The target is a metal-binding protein from Syntrophoarchaeum.

Target sequence: MQPENLDDLVAKSLEKGASVAKVLAVKDIITDGRTRLKCQFGCDSFGRNLMCPPHTPSHEECLDILDKYSWAILFEFEIPGEELDMVLAVQREIQDFIETVEFEAMRIGYNFAFCLNASSCRICERCIAWEGEDNLLCRHPRQARPSMDSFGIDVITTLKNIGYEETPRSLFALLLVD

Starting binder: SPGIRDLTEEELETIRRLFRLYRKAERDGADEEEIEELRELLEKVARIQEKVKDNKFFDRLLSRQREAVREYLRRQ

The predicted pose of the binder on its target:
């Protein structure tokens, strides 16, 4: 049974510009450990971004964390095209969006509200993890968030599971609510 | 809420061209014709932006891109 004020949070999210904001049960989110292969052997951010593996919780830890939640909100952001700079610009705007909706969720009583990003963190030009510093303290701890993929979520299969017939030209973020 | 679905394909292509030409210009430099096209695209995207101004996400997206392009042009 959904928490009482999820509809208000959905409405606020649409007002802030999400193309779609859809409540889903966390049990309907599909996870797959093979997502870690894509991160480790297919992504330039692996080890070079504090919001990417191995700096994030292990896959097993991510699954244990997800299991503590029952309800989430999936956000879709339509993109005008797939040009690199446009996608990066959309990712940066999603970064601002997820900070806002996470704060709003906490304000109304969801003490463990936590967003998962649409991409690797794009706040800094170069993450402190890239620079090889011994002190791995994020410069933006309130804003920086790991991605759905880095948390072991199979985004494409989850979309199919909740009724998407095709993968749209969009980016997706997730708010773990309660 | 207004968004991409409220824009025509021609309007979307105009936005894409602004991003694409700016990226090329920043990476490789721009000739006189490309600089003039960037100025024209700024004006066109400003008008498109008015159609989606109530969508805070798109409004910020387009405003930030237009400002980046203006800054580039000012330094040329």
């Amino acid at each position: 049974m959904q928490p009482e004020n999820l509809d208000d949070l959905v409405a606020k999210s649409l007002e802030k510009g999400a193309s779609v904001a859809k409540v889903l049960a966390v049990k309907d989110i599909i996870t797959d450990g093979r997502t870690r292969l894509k991160c480790q052997f297919g992504c330039d951010s692996f080890g070079r971004n504090l919001m990417c593996p191995p700096h994030t919780p292990s896959h097993e830890e991510c699954l244990d964390i997800l299991d503590k939640y029952s309800w989430a909100i999936l956000f879709e952001f339509e993109i005008p095209g797939e040009e690199l700079d446009m996608v990066l610009a959309v990712q940066r705007e999603i970064q601002d969006f997820i900070e806002t909706v996470e704060f709003e969720a906490m304000r109304i009583g969801y003490n463990f509200a936590f967003c998962l990003n649409a991409s690797s963190c794009r706040i800094c030009e170069r993450c402190i993890a890239w620079e090889g510093e011994d002190n791995l303290l994020c410069r933006h701890p309130r804003q920086a968030r790991p991605s759905m993929d880095s948390f072991g979520i199979d985004v494409i299969t989850t979309l199919k599971n909740i009724g998407y017939e095709e993968t749209p030209r969009s980016l997706f973020a997730l708010l773990l609510v309660d | 809420s207004p968004g991409i679905r409220d824009l025509t394909e021609e309007e979307l292509e105009t936005i894409r061209r602004l991003f694409r030409l700016y990226r090329k210009a920043e990476r490789d430099g721009a000739d006189e014709e490309e600089i003039e096209e960037l100025r024209e695209l700024l004006e066109k995207v400003a008008r498109i932006q008015e159609k989606v101004k109530d969508n805070k996400f798109f409004d910020r997206l387009l405003s930030r891109q237009r400002e980046a392009v203006r800054e580039y042009l000012r330094r040329q």

All structures and binding outcomes here come from computed models of the complex, not from measurements.

## Mutant 1: R16D

The binder's Arg16, in helix 1, hydrogen-bonds to the backbone of target Pro80 and packs against Pro80, Gly81, Glu83 and Met86. Replacing it with aspartate is expected to help, so this becomes the best design so far. Asp16 touches Gly81 and hydrogen-bonds to the Glu83 backbone. It may suit this loop better, and it removes a positive charge near the target's Arg169.

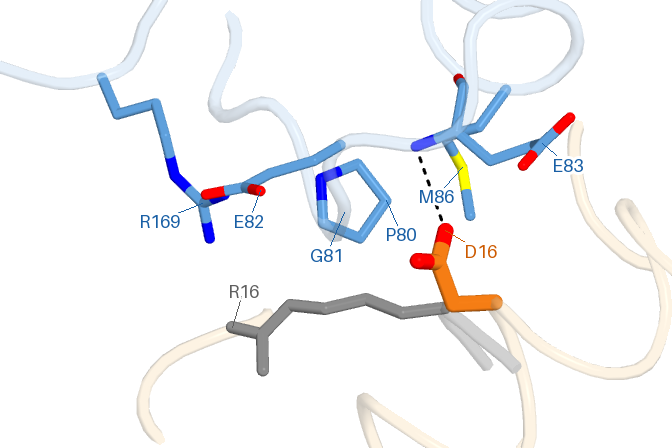
R16D beside target residues Pro80 to Glu83, Met86 and Arg169, with the old side chain gray, the new one orange and the target's residues blue. Here and below, any dashes link polar atoms that lie close in one sampled model; the text follows the consensus of the predictions, so the two can differ.

## Mutant 2: I4V/T14A

The binder's Ile4, in the N-terminal loop, rests against target Glu78 and Pro80, while Thr14 has no lasting contact. The modelled interface improves, and both substitutions are kept. Val4 preserves the packing and adds a backbone hydrogen bond to Glu78. That bond could explain the gain, although Ala14, still out of contact, may contribute.

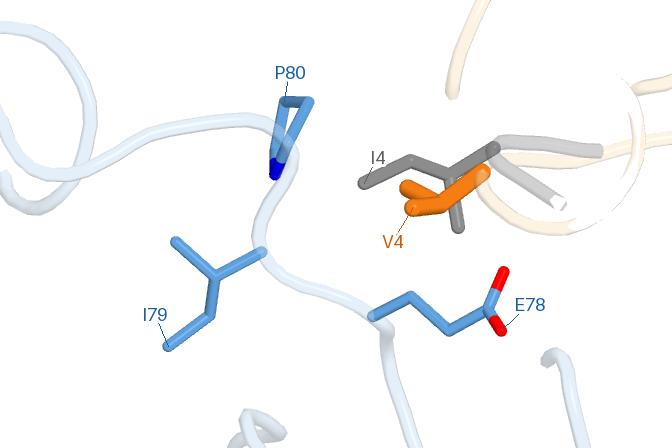
I4V with target Glu78, Ile79 and Pro80.

## Mutant 3: V4L/D16R

The binder's Val4 lies against target Glu78 and Pro80, and Asp16 now hydrogen-bonds to the backbones of Glu82 and Glu83. This mutant is a poorer predicted binder and is dropped. Leu4 keeps its backbone bond and also reaches Ile79, while Arg16 gives up the aspartate's bonds and returns near target Arg169. Given mutant 1, the arginine is the likelier cause.

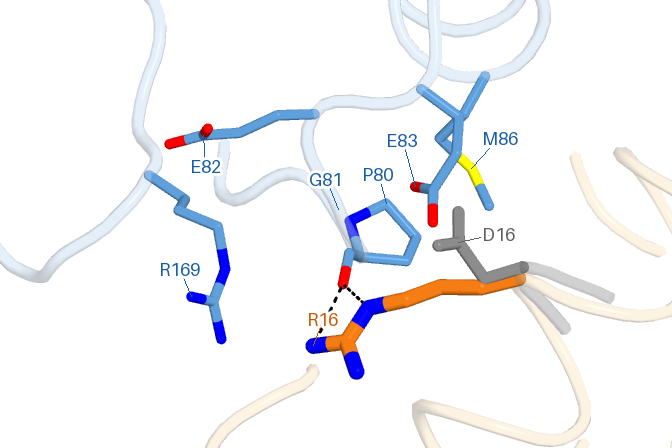
D16R with target Pro80 to Glu83, Met86 and Arg169.

## Mutant 4: R5K/D28E

The binder's Arg5 only grazes target Glu78, and Asp28 makes no steady contact. Predicted binding is improved, so the pair is carried forward. Neither new side chain engages the target, and the contacts offer no clear explanation.

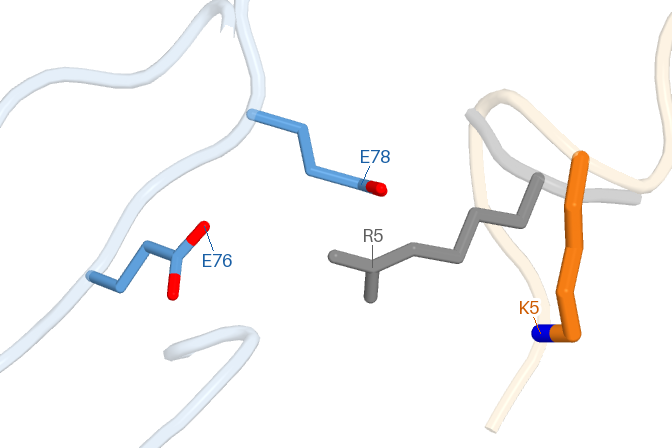
R5K near target Glu76 and Glu78.

## Mutant 5: F58Y/L61F

In binder helix 3, Phe58 packs against target Glu78 and Pro80, and Leu61 against Pro80, Ala89, Val90 and Glu93. The modelled interface deteriorates sharply, and the mutant is discarded. Tyr58 trades its packing for hydrogen bonds to target Ser19 and the Glu78 backbone, while Phe61 additionally reaches Met86. Either a hydroxyl or extra bulk may disturb this largely nonpolar patch.

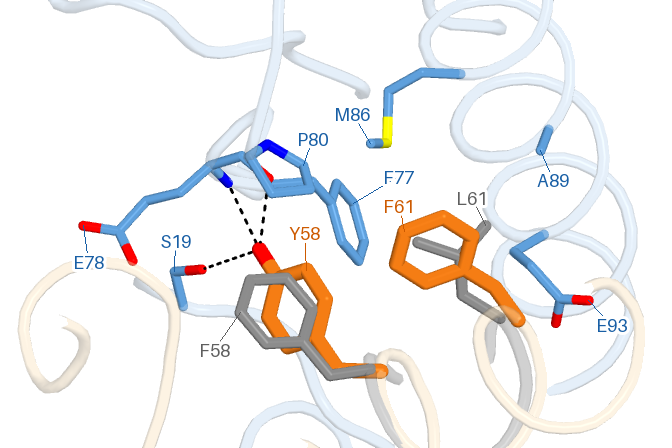
F58Y/L61F with target Ser19, Glu78, Pro80, Met86, Ala89 and Glu93.

## Mutant 6: R60S

The binder's Arg60, in helix 3, forms a salt bridge with target Glu93. With serine here, the modelled interaction gets much weaker, so arginine stays. Ser60 hardly reaches Glu93. This single substitution suggests that a long, positive side chain matters opposite the acidic target helix.

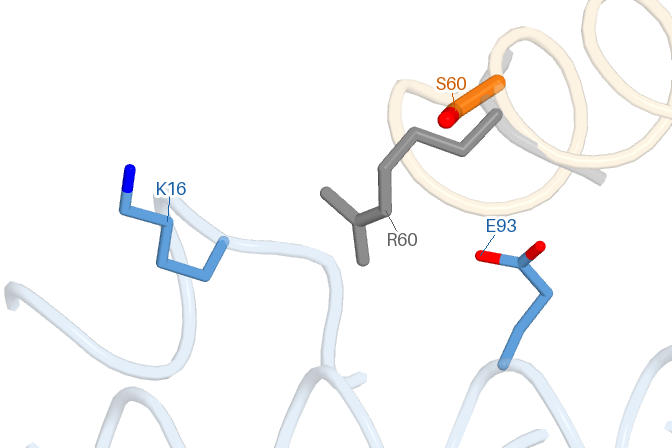
R60S with target Lys16 and Glu93.

## Mutant 7: K56E/L62F

The binder's Lys56, at the start of helix 3, touches target Lys16, while Leu62 has no regular partner. The pair is expected to hurt considerably and is not kept. Glu56 gains a salt bridge with Lys16, and Phe62 brushes Pro80. However, binder Asp16 loses its bond to the Glu83 backbone and Phe19 loses contact with Ala89, so a shift in helix 1 may outweigh the new charge pair.

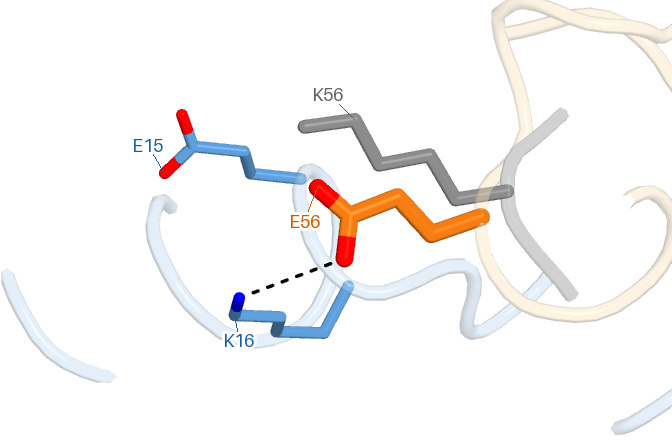
K56E with target Glu15 and Lys16.

## Mutant 8: F19K/F57N

The binder's Phe19, in helix 1, covers target Asp85, Met86 and Ala89. Its Phe57, in helix 3, sits among Gly17, Phe77, Val90, Glu93 and Ile94. Predicted binding is greatly reduced, and both phenylalanines stay. The mutant has no reliable modelled position on the target. Polar side chains probably cannot replace this hydrophobic packing, though the two losses cannot be separated.

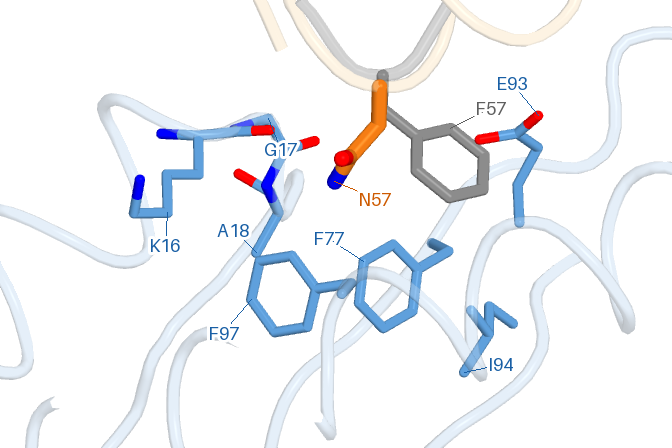
F57N, laid onto the earlier design's pose, with target residues including Gly17, Phe77, Glu93 and Ile94.

## Mutant 9: D16E/I48V/K56E

The binder's Asp16 bonds to the backbones of target Glu82 and Glu83, Lys56 touches target Lys16, and Ile48, in helix 2, has no steady contact. The result is a far poorer predicted binder, which is set aside. Glu16 keeps only the Glu82 bond and lies near the like-charged Glu83, Val48 stays out of contact, and Glu56 again pairs with Lys16. This mutant shares both Glu56 and the lost Glu83 bond with mutant 7, making each a suspect.

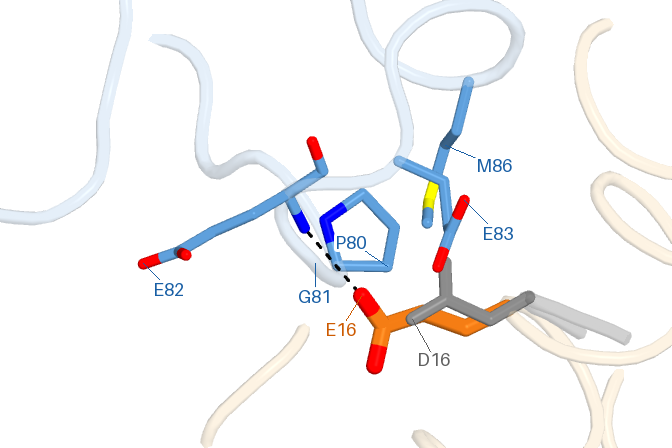
D16E with target Pro80 to Glu83 and Met86.

## Mutant 10: L12M/R60K

The binder's Leu12, in helix 1, leans on target Pro80, and Arg60 pairs with Glu93. The modelled interaction gets weaker, leaving the best design so far in place. Met12 still touches Pro80, but Lys60 pairs with Asp96 instead of Glu93. Positive charge alone may therefore be insufficient at position 60, although the methionine could share responsibility.

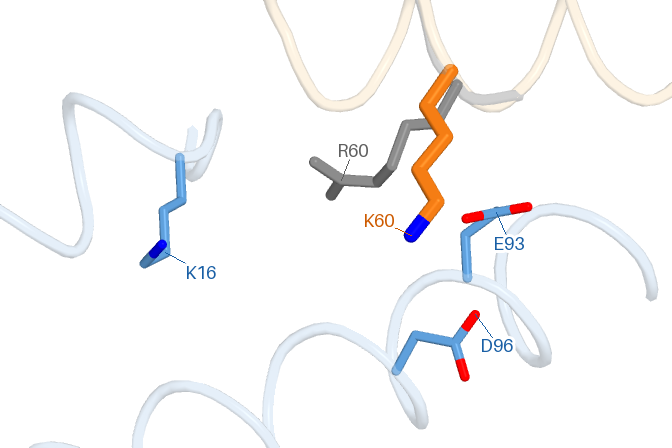
R60K with target Lys16, Glu93 and Asp96.

## Mutant 11: L12K/E26R/K56P

The binder's Leu12 contacts target Pro80 and Lys56 contacts target Lys16, while Glu26 has no consistent partner. Together these substitutions are expected to help, and all are adopted. Lys12 retains the Pro80 contact, and Arg26 makes no steady contact yet. Pro56 packs against Glu15 and Lys16, and the binder's Asn55 now meets Gly17. Proline often suits a helix's first turn and may steady this one, but its effect is not isolated.

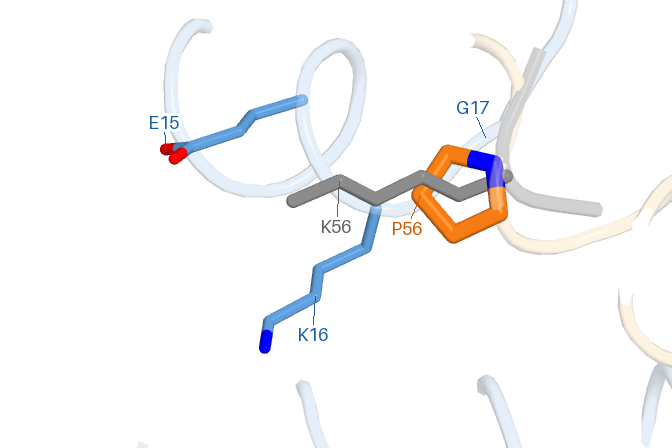
K56P with target Glu15, Lys16 and Gly17.

## Mutant 12: F19L/R23M/R64K

The binder's Phe19 packs against target Glu83, Asp85, Met86 and Ala89. Arg23 forms a salt bridge with Asp85, and Arg64 with Glu93 and Asp96. The modelled interface deteriorates, so none of the three is kept. Leu19 reaches only Asp85 and Met86, and Met23 touches Asp85 without pairing charges, whereas Lys64 preserves both bridges. The losses in helix 1 seem the likelier cause.

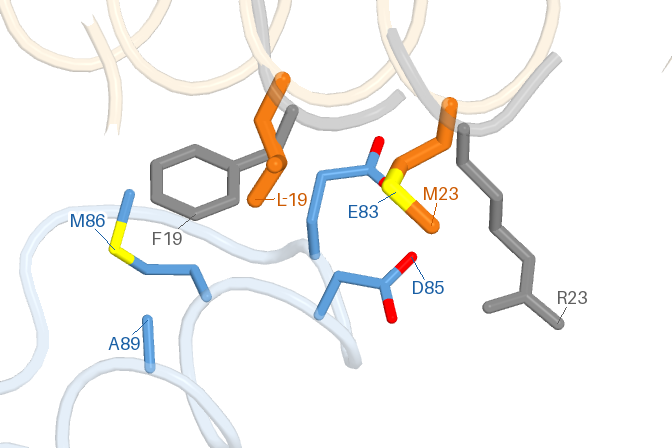
F19L/R23M with target Glu83, Asp85, Met86 and Ala89.

## Mutant 13: R23L/R60F

The binder's Arg23 and Arg60 pair with target Asp85 and Glu93, respectively. Making both hydrophobic greatly reduces predicted binding, and the arginines remain. No dependable pose emerges, plausibly because each contacting helix loses a salt bridge.

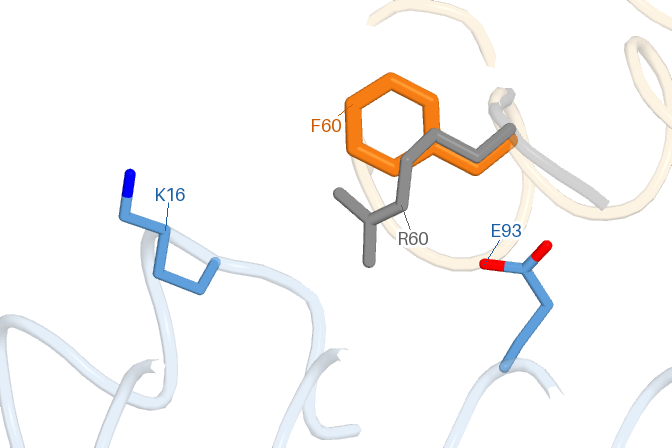
R60F, laid onto the earlier design's pose, with target Lys16 and Glu93.

## Mutant 14: F57E/R64L

The binder's Phe57 nestles against target Phe77, Val90, Ile94 and their neighbours, while Arg64 pairs with Glu93 and Asp96. The modelled interaction gets far weaker, and the mutant is dropped. Its placement on the target is uncertain. Glu57 would bring a negative charge into a largely nonpolar site beside Glu93, and Leu64 cannot form salt bridges, so either could be responsible.

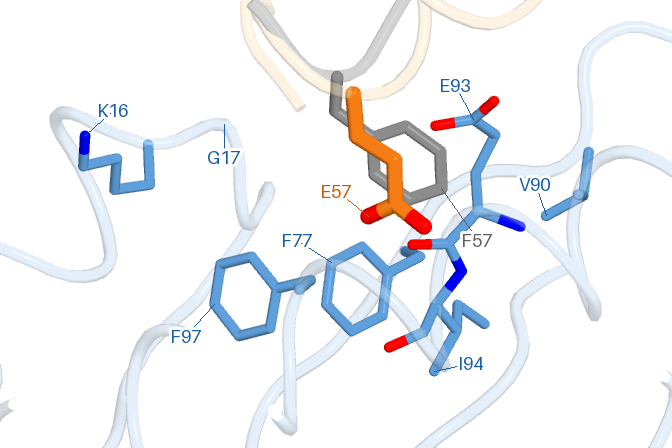
F57E, laid onto the earlier design's pose, with target residues including Phe77, Val90, Glu93 and Ile94.

## Mutant 15: R27E/R70E

The binder's Arg27, in helix 1, and Arg70, in helix 3, make no sustained contact with the target. Reversing both charges yields a better predicted binder, which becomes the best design so far. The glutamates also stay clear of the target, so contacts do not account for the gain.

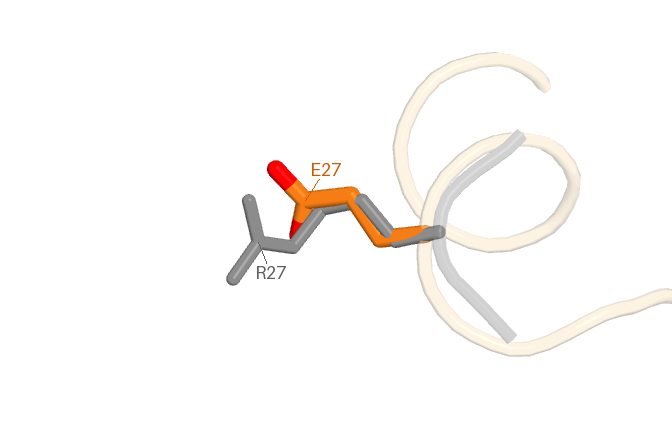
R27E, with no target residue close enough to be drawn.

## Mutant 16: T8S/K12L

The binder's Thr8, in the N-terminal loop, has no steady contact, and Lys12 lies against target Pro80. Predicted binding is essentially unchanged, and the substitutions are not adopted. Ser8 stays out of contact and Leu12 also packs against Pro80, suggesting that either side chain at position 12 supplies enough nonpolar surface.

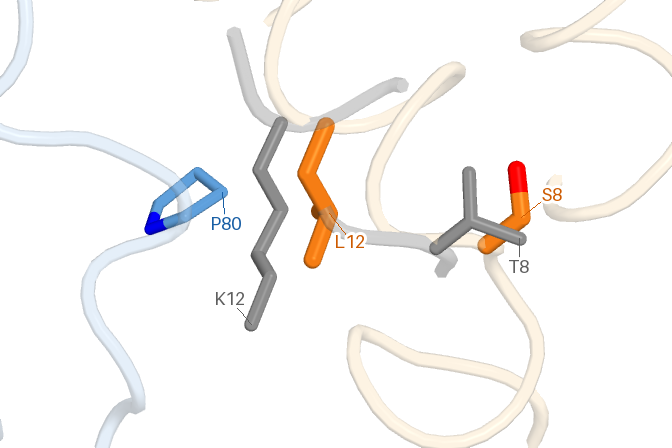
T8S/K12L with target Pro80.

## What the predictions favor

Mutant 15 is the best design overall, a far better predicted binder than the start, with a confidently modelled interface.

Final binder: SPGVKDLTEEEKEAIDRLFRLYRKAREEGADEEEIEELRELLEKVARIQEKVKDNPFFDRLLSRQREAVEEYLRRQ

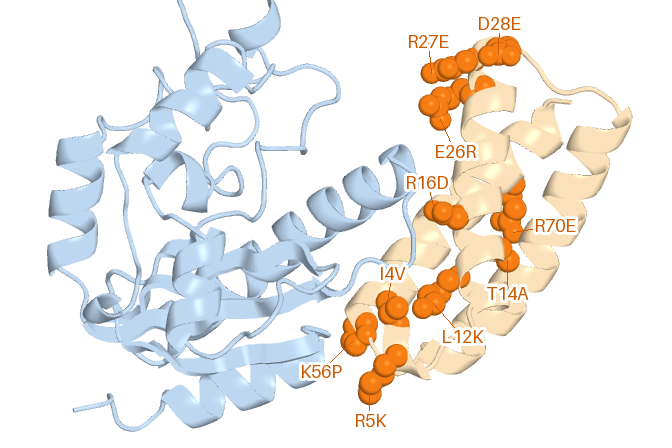
The final complex, with the target pale blue, the binder pale orange and side chains that differ from the start as orange spheres.

The predictions favor a hydrophobic center on the binder: Phe57 against target Phe77, Val90 and Ile94, Phe19 over Met86 and Ala89, Leu61 on Ala89 and Val90, and Phe58 beside Pro80. Around it, the target's acidic residues call for long, positive side chains. Binder Arg20 pairs with Glu83, Arg23 and now Arg26 with Asp85, and Arg60 and Arg64 with Glu93 and Asp96. Arg60 has the most direct support.

At the edges, the models favor a short aspartate at binder position 16 to bond with the target's loop backbone. They also accommodate Val4 against target Glu78 and Pro56 against target Lys16, while position 12 accepts lysine or leucine.

They argue against polar replacements or added bulk in the hydrophobic center, removing the interface arginines' charges, arginine at position 16, and probably glutamate at 16 or 56, although most of these were tried only in combination. A new hydrogen bond or salt bridge does not ensure stronger predicted binding when existing contacts are lost.